Designing a minibinder against general stress protein 26

A histidine on a beta strand is the landmark of this site on general stress protein 26, a putative stress protein from Eubacteriales. Beside it runs a loop of glycine and alanine, with hydrophobic side chains and charged groups nearby. The binder is a helical protein of 87 residues. All structures here are computed, and every effect comes from a model's assessment of the interface, with nothing measured.

Target sequence: MAEFNTIRQYLYDNKSLVLATVDPAGDPQLRHIGAYNIVGKDIVFLTSADTEKTKQIAANNSVALLFQHEGQRSPKNITIYGHAKVLDPAAAEAASELIRQRRPQIKYDPDVNVIYKVETDTVKVLDFSAEVKQKVYTAAQLA

Starting binder: HMTDEELADEFILYLEINDADDPNSENVKKFKELLKEHGQLGEKGEKIFDKVIETFKTSPDKAYEIFKENLKEFGKNKDVLKKILSR

Folding the sequences together gives this model.
Amino acid sequence: MAEFNTIRQYLYDNKSLVLATVDPAGDPQLRHIGAYNIVGKDIVFLTSADTEKTKQIAANNSVALLFQHEGQRSPKNITIYGHAKVLDPAAAEAASELIRQRRPQIKYDPDVNVIYKVETDTVKVLDFSAEVKQKVYTAAQLA
Amino acid sequence: HMTDEELADEFILYLEINDADDPNSENVKKFKELLKEHGQLGEKGEKIFDKVIETFKTSPDKAYEIFKENLKEFGKNKDVLKKILSR
Repeated sequence: MAEFNTIRQYLYDNKSLVLATVDPAGDPQLRHIGAYNIVGKDIVFLTSADTEKTKQIAANNSVALLFQHEGQRSPKNITIYGHAKVLDPAAAEAASELIRQRRPQIKYDPDVNVIYKVETDTVKVLDFSAEVKQKVYTAAQLA
Repeated sequence: HMTDEELADEFILYLEINDADDPNSENVKKFKELLKEHGQLGEKGEKIFDKVIETFKTSPDKAYEIFKENLKEFGKNKDVLKKILSR
């Protein structure tokens, strides 16, 4: 589908996504993630294991990812809603190669880093230059 | 071998994976102390480091530019800085 290829390219060209997690108090927490790539309809990302985000995901793996091309004059942004899963060692190694293809300066050390796969539930596309400004896709519609 | 752009990119990725905008982040605090221990962070450098971290909270792109423009204040030898970033 041409529409899916456009979505994928927009996600890839974005430098840092914004990852939203929920803390134990139920409050949203945000931070930037640059170490990611796209796998099918899903996102893989790398982080240090000893961080607040990994504790928050362990307690509640519901996440959102915002792609907005910070610093560019884009009339579009894309939000992915999904659930984050820690990758096992073999899958993490493969994902680390994909992440490095997009961001060559990333260093992966399995002793201190973890890689998540965000399994996509819903994708929201806002495009203020389009006649229909909002489109919402389910995971089944993106397959 | 590493260009200023590549080193700045690596630093921003390091900040992102270590939750640099979290006031409770021990990883960024440890990194700052390592720079100080290796003589890579004088009084001026420390002020610029703090500015980079504060700017990072709102814009990684702006933090990248400030860091790149002030690389000399984070170490006089790019090899030493690269070594510390790998830890």

The histidine is target H32, and the binder initially meets it with E16 and P60. Binder helix 1 lies across the site, from target Q105 and R103, past G34 and A35, to the strand carrying L46, T47 and S48. Each mutant is built on the best design so far, the incumbent, and compared with it.

We begin with L13W, and the prediction is much weaker binding. Binder L13 nestles against target G34, A35, R103, Q105 and I106, whereas with tryptophan the model cannot place the binder reliably. The leucine lies close to the target's backbone, so there is probably no room for an indole.

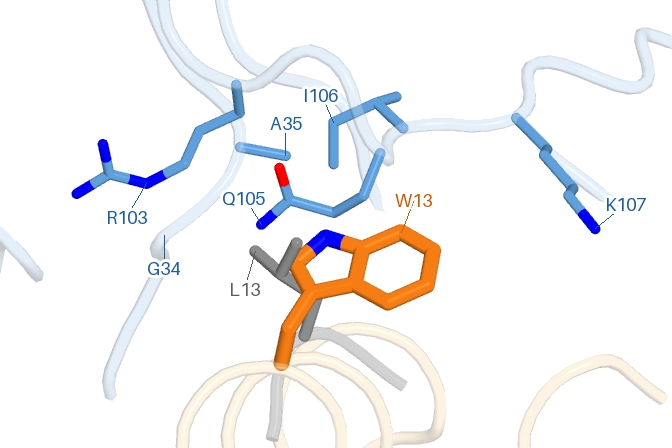
L13W beside target G34, A35, R103, Q105, I106 and K107, with the old side chain gray, the new one orange and target residues blue. Only one of the repeated predictions is pictured each time, with dashes for its possible hydrogen bonds; only those that persist from model to model count as bonds in the text.

For N18A, the computed verdict is an impaired binder. Binder N18 hydrogen bonds to target S48, which alanine only grazes. Binder E6 and L13 also lose their packing on target Q105, so the cost may reflect a small shift of the helix as well as the missing amide.

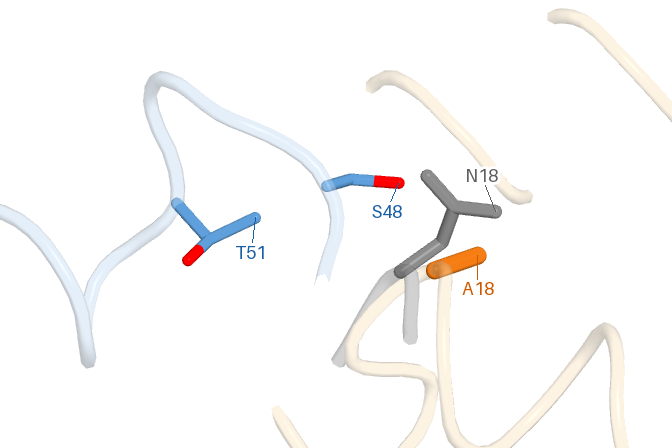
N18A with target S48 and T51.

Under D61G and S86T together, predicted affinity falls sharply. Binder D61 forms a salt bridge with target K15, despite lying near the like charge of target E70, while binder S86 just brushes target K107. The mutant has no dependable docked structure. Glycine removes the bridge and may loosen helix 4, but we cannot separate the two mutations.

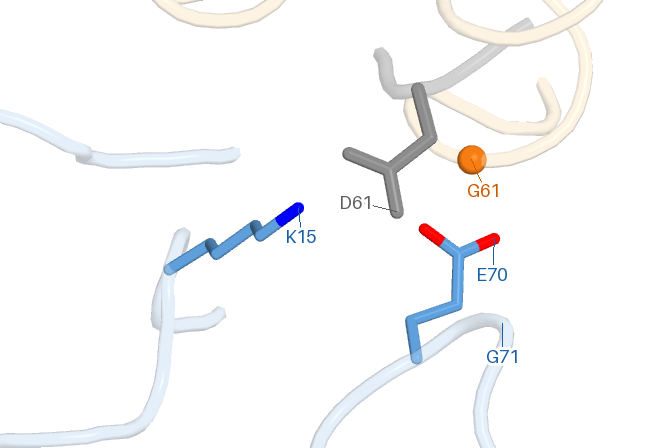
D61G with target K15, E70 and G71.

E16L is predicted to weaken binding greatly. Binder E16 rests on target H32 and hydrogen bonds to target S16 and the backbone of G34. A leucine side chain can make neither bond, which may be why no convincing complex emerges.

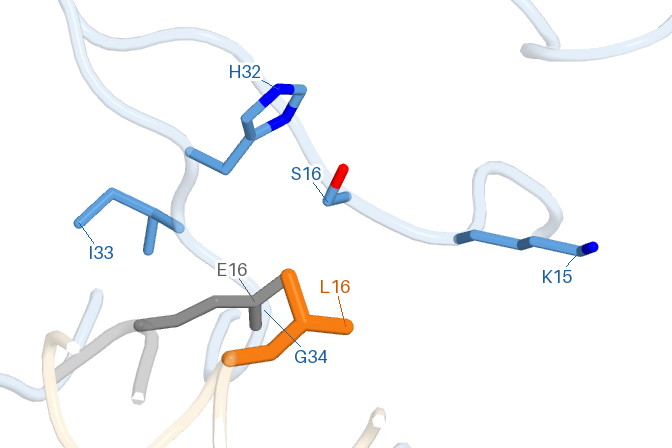
E16L with target K15, S16, H32, I33 and G34.

The binder bearing E16S and D21T underperforms the incumbent in the model. The serine keeps the bond to the target G34 backbone and touches I33, but gives up target S16 and H32. Binder D21 had packed against target R31, which threonine hardly reaches. Either change could contribute, though the drop is milder than with E16L, perhaps because a small hydroxyl preserves part of the polar fit.

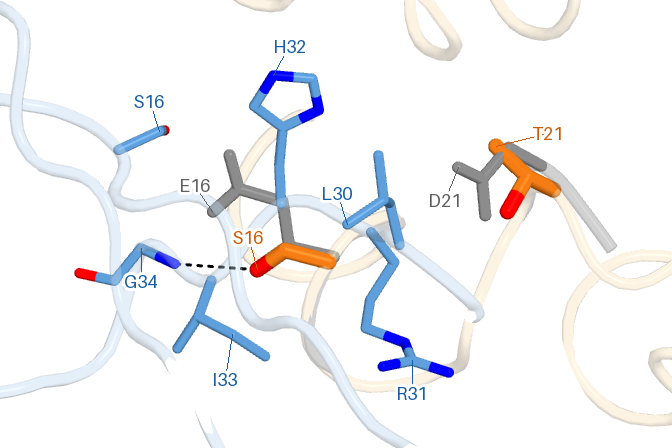
E16S and D21T with target S16, L30, R31, H32, I33 and G34.

With V28T, the prediction is tighter binding. Neither residue at this helix 2 position makes a lasting contact with the target. Elsewhere, binder F56 settles on target H32, binder I17 on target S48, and binder E16 gains a backbone hydrogen bond with target K53. The effect looks indirect. The bond from binder N18 to target S48 disappears, so it is evidently dispensable in this setting. V28T is carried forward.

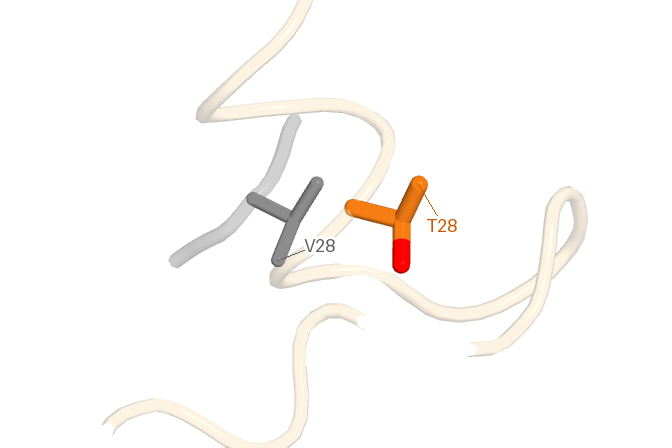
V28T, with no target residue near enough to draw.

For E16I paired with K76D, the computed verdict is a badly impaired binder. Isoleucine cannot reproduce the side-chain bonds from binder E16 to target S16 and G34, while binder K76 is a loop residue with no persistent target contact. The model finds no trustworthy arrangement for the complex.

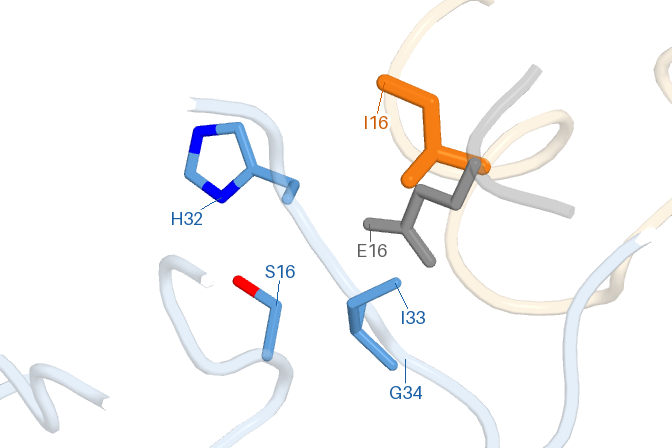
E16I with target S16, H32, I33 and G34.

Under E16I alone, predicted affinity also plunges, and the binder's placement is again uncertain. This mutation is therefore enough to do the damage without K76D. As with leucine, hydrophobic bulk seems a poor match for the target's hydroxyl and backbone groups.

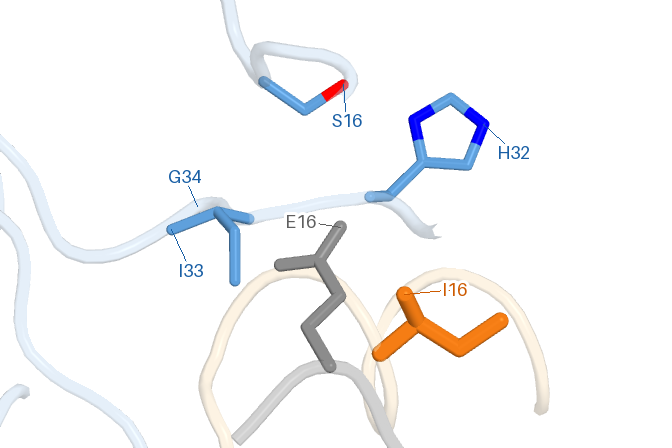
E16I on its own, with target S16, H32, I33 and G34.

N27E is predicted to leave binding essentially unchanged. Binder N27 hydrogen bonds to the backbone of target D50, and glutamate lets go, as one might expect of an acid near another acid. Binder E10 regains a starting salt bridge with target K107 and binder N18 its bond to target S48, which may compensate. The incumbent stays.

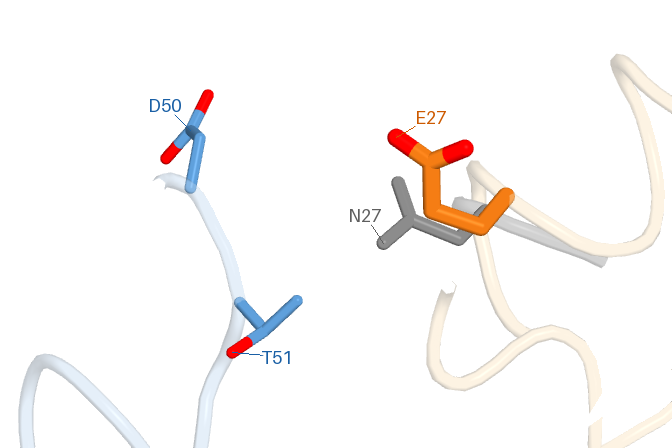
N27E with target D50 and T51.

The binder bearing E10L outperforms the incumbent in the model. In the incumbent, binder E10 simply leans on target Q105, without the bridge to K107. Leucine keeps that packing, and binder E6 gains a backbone hydrogen bond with Q105. Plausibly an uncharged, helix-friendly side chain does this job at less cost in shed water. E10L is kept.

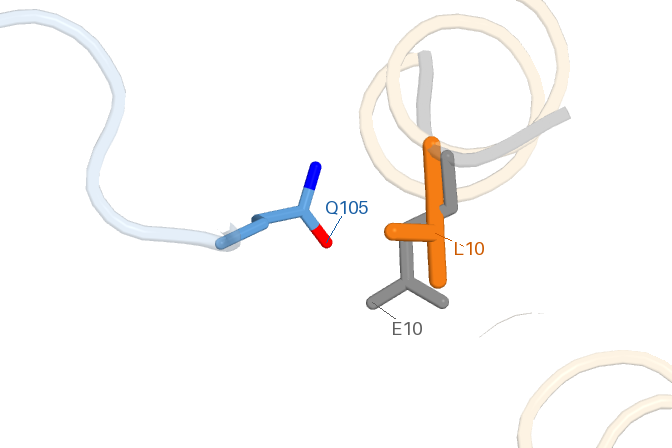
E10L with target Q105.

With T55V, the prediction is stronger binding. This helix 3 position has no sustained target contact before or after, and the contacts offer no explanation. Swapping a hydroxyl for a methyl might steady the helix beside binder F56, but that is conjecture. T55V joins the incumbent.

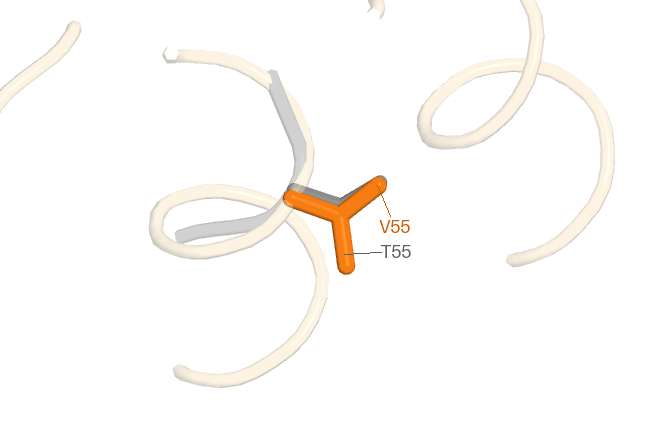
T55V, with no target residue within drawing range.

For G45A, the computed verdict is a severely impaired binder. Position 45, also in helix 3, stays clear of the target in both forms. Yet binder F56 and K57 lose contacts with target H32, and binder D9 loses a hydrogen bond to target Q105. The added methyl may disturb how the binder's helices fit together.

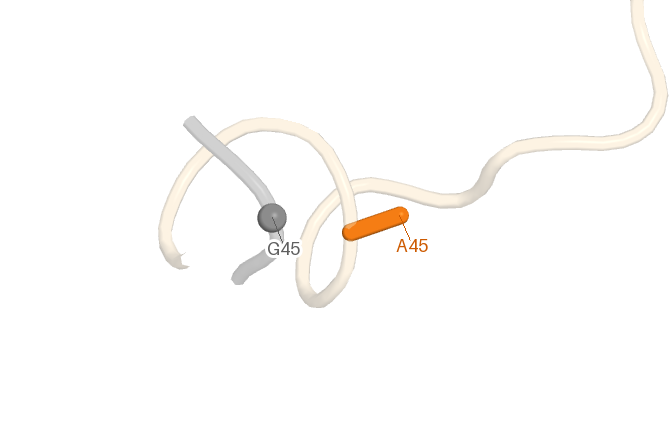
G45A, with no target residue close enough to show.

Under E16H, predicted affinity drops steeply. The new histidine still hydrogen bonds to target S16 and packs on H32, I33 and G34, but its backbone partner switches from target G34 to H32. Binder F56 and K57 lose contacts with target H32, and binder D61 loses a backbone bond with target E70. The ring seems to fit at its neighbors' expense, and it lacks the negative charge.

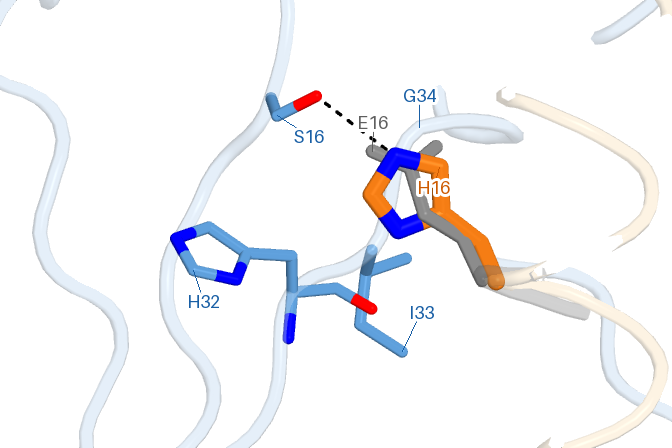
E16H with target S16, H32, I33 and G34.

E6P is predicted to weaken binding. Binder E6 has a backbone hydrogen bond with target Q105, which proline scarcely touches, and the bond from binder D9 to Q105 goes too. Proline has no amide hydrogen and restricts the backbone, so it may reshape the start of helix 1.

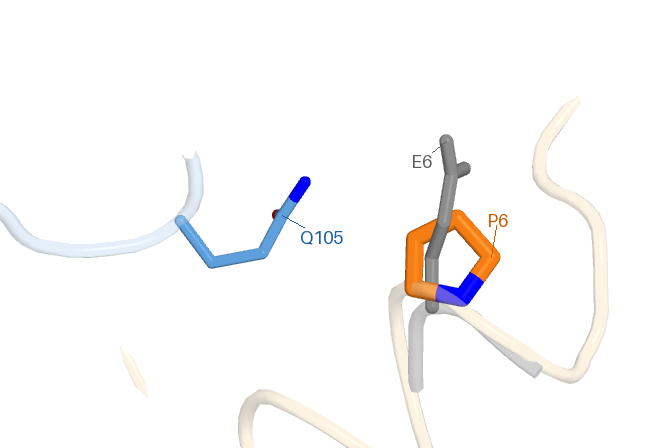
E6P with target Q105.

The binder bearing N27H performs like the incumbent in the model. Histidine preserves the hydrogen bond to the backbone of target D50 and adds packing against that residue. The extra contact brings no evident benefit, and asparagine stays.

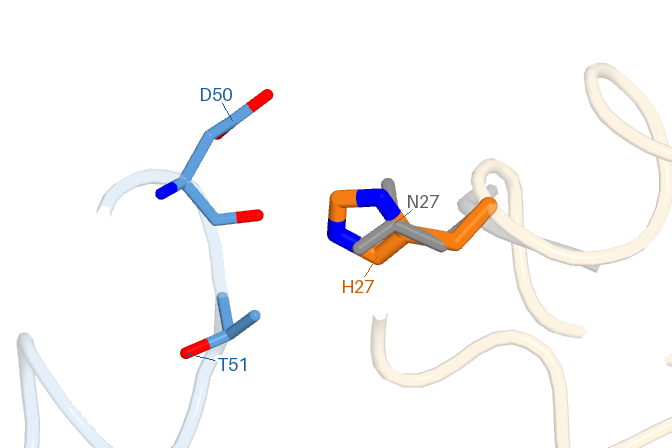
N27H with target D50 and T51.

With K30N and P60Y together, the prediction is poorer binding. Binder K30 only skims target D50, and asparagine makes no regular contact. Tyrosine trades the proline's packing on target H32 for packing on S16 and a hydrogen bond to R103. Meanwhile binder E16 loses its hold on target S16 and H32. Crowding by the tyrosine is a reasonable guess, but neither mutation is tested alone.

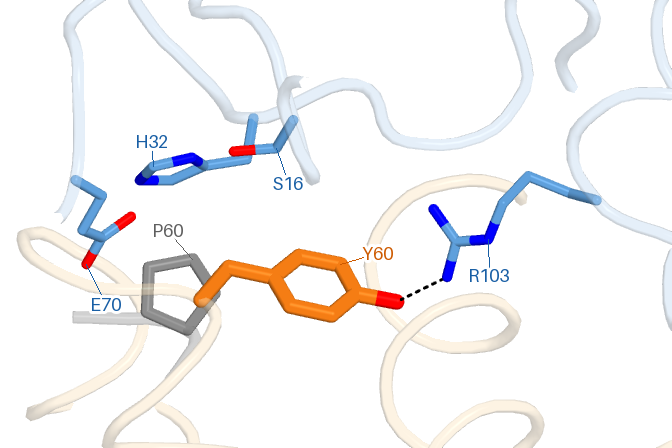
P60Y with target S16, H32, E70 and R103.

For E16Q, the computed verdict is a strongly impaired binder. Glutamine retains the bonds to target S16, G34 and K53 and the packing on H32. Only the packing on target I33 and the backbone bond between binder D61 and target E70 vanish, which seems too little for such a loss. I infer that the carboxylate itself matters, perhaps as a stronger hydrogen-bond acceptor. Since the serine-containing mutant suffers less, charge is unlikely to be the whole story.

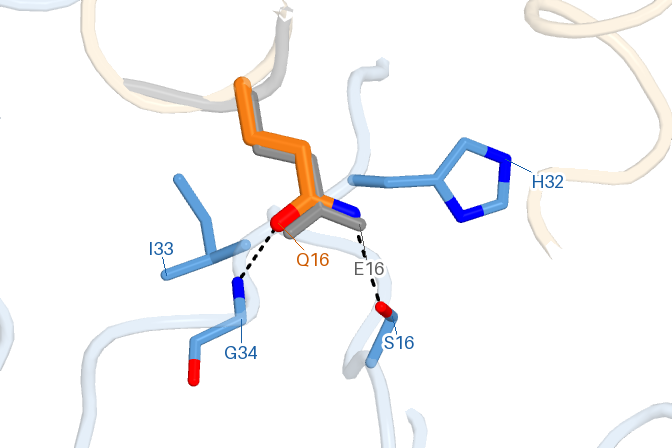
E16Q with target S16, H32, I33 and G34.

Under N27K and N77D together, predicted affinity rises. Lysine keeps the hydrogen bond to the target D50 backbone, packs on that residue and adds a salt bridge to it, while binder position 77 remains off the interface. Binder P60 gains packing on target S16 and binder D61 a bond to target Q72, although binder E6 and D9 lose their bonds with target Q105. The salt bridge is an attractive explanation, given that glutamate and histidine bring no gain, but N77D may share the credit. Both are kept.

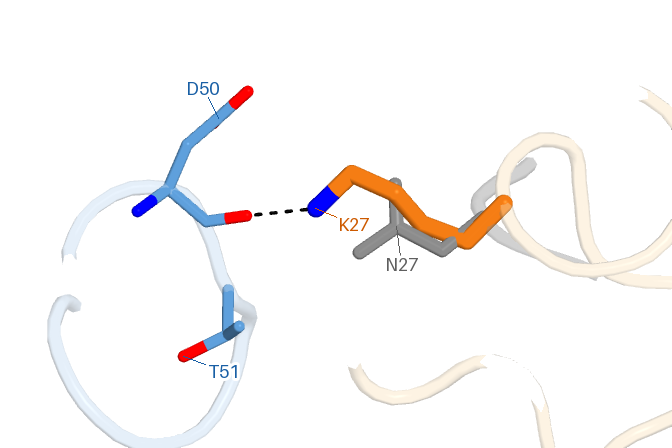
N27K with target D50 and T51.

That mutant is the best design overall, carrying E10L, N27K, V28T, T55V and N77D. It is predicted to bind far better than the starting design, and the model is confident in its interface.

Final binder: HMTDEELADLFILYLEINDADDPNSEKTKKFKELLKEHGQLGEKGEKIFDKVIEVFKTSPDKAYEIFKENLKEFGKDKDVLKKILSR

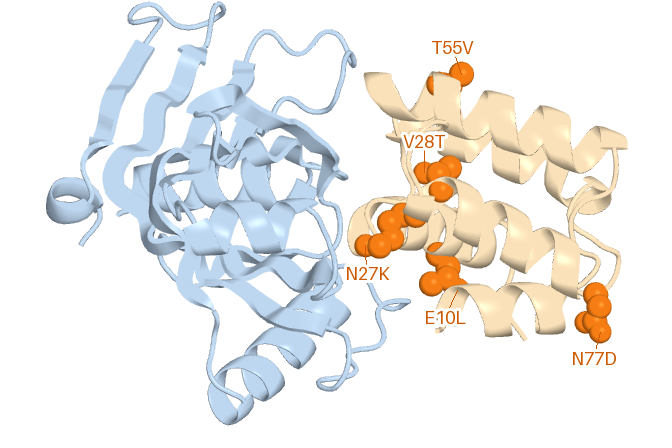
The final complex, with the target pale blue, the binder pale orange and the side chains that differ from the start as orange spheres.

The predictions favor a binder anchored by helix 1, with glutamate at 16 bonding to target S16 and the G34 backbone beside H32. They favor leucine over tryptophan at 13, against target G34, A35 and I106, and leucine over glutamate at 10, against target Q105. Binder I17, never varied, supplies hydrophobic packing on target A35 and L46 and backbone bonding with S48. Binder F56, K57 and P60 gather around target H32, and charges pair up around this center: binder D9, D19, K27 and D61 with target R103, K53, D50 and K15, respectively. Position 27 is tolerant, with lysine the most promising choice.

Away from the interface, the predictions prefer threonine at binder position 28, valine at 55 and glycine at 45. They argue against replacing binder E16, even with glutamine, and against a large ring at 13, proline at 6 or alanine at 18. Tyrosine at 60 and glycine at 61 also deserve caution, although each is seen only alongside another mutation.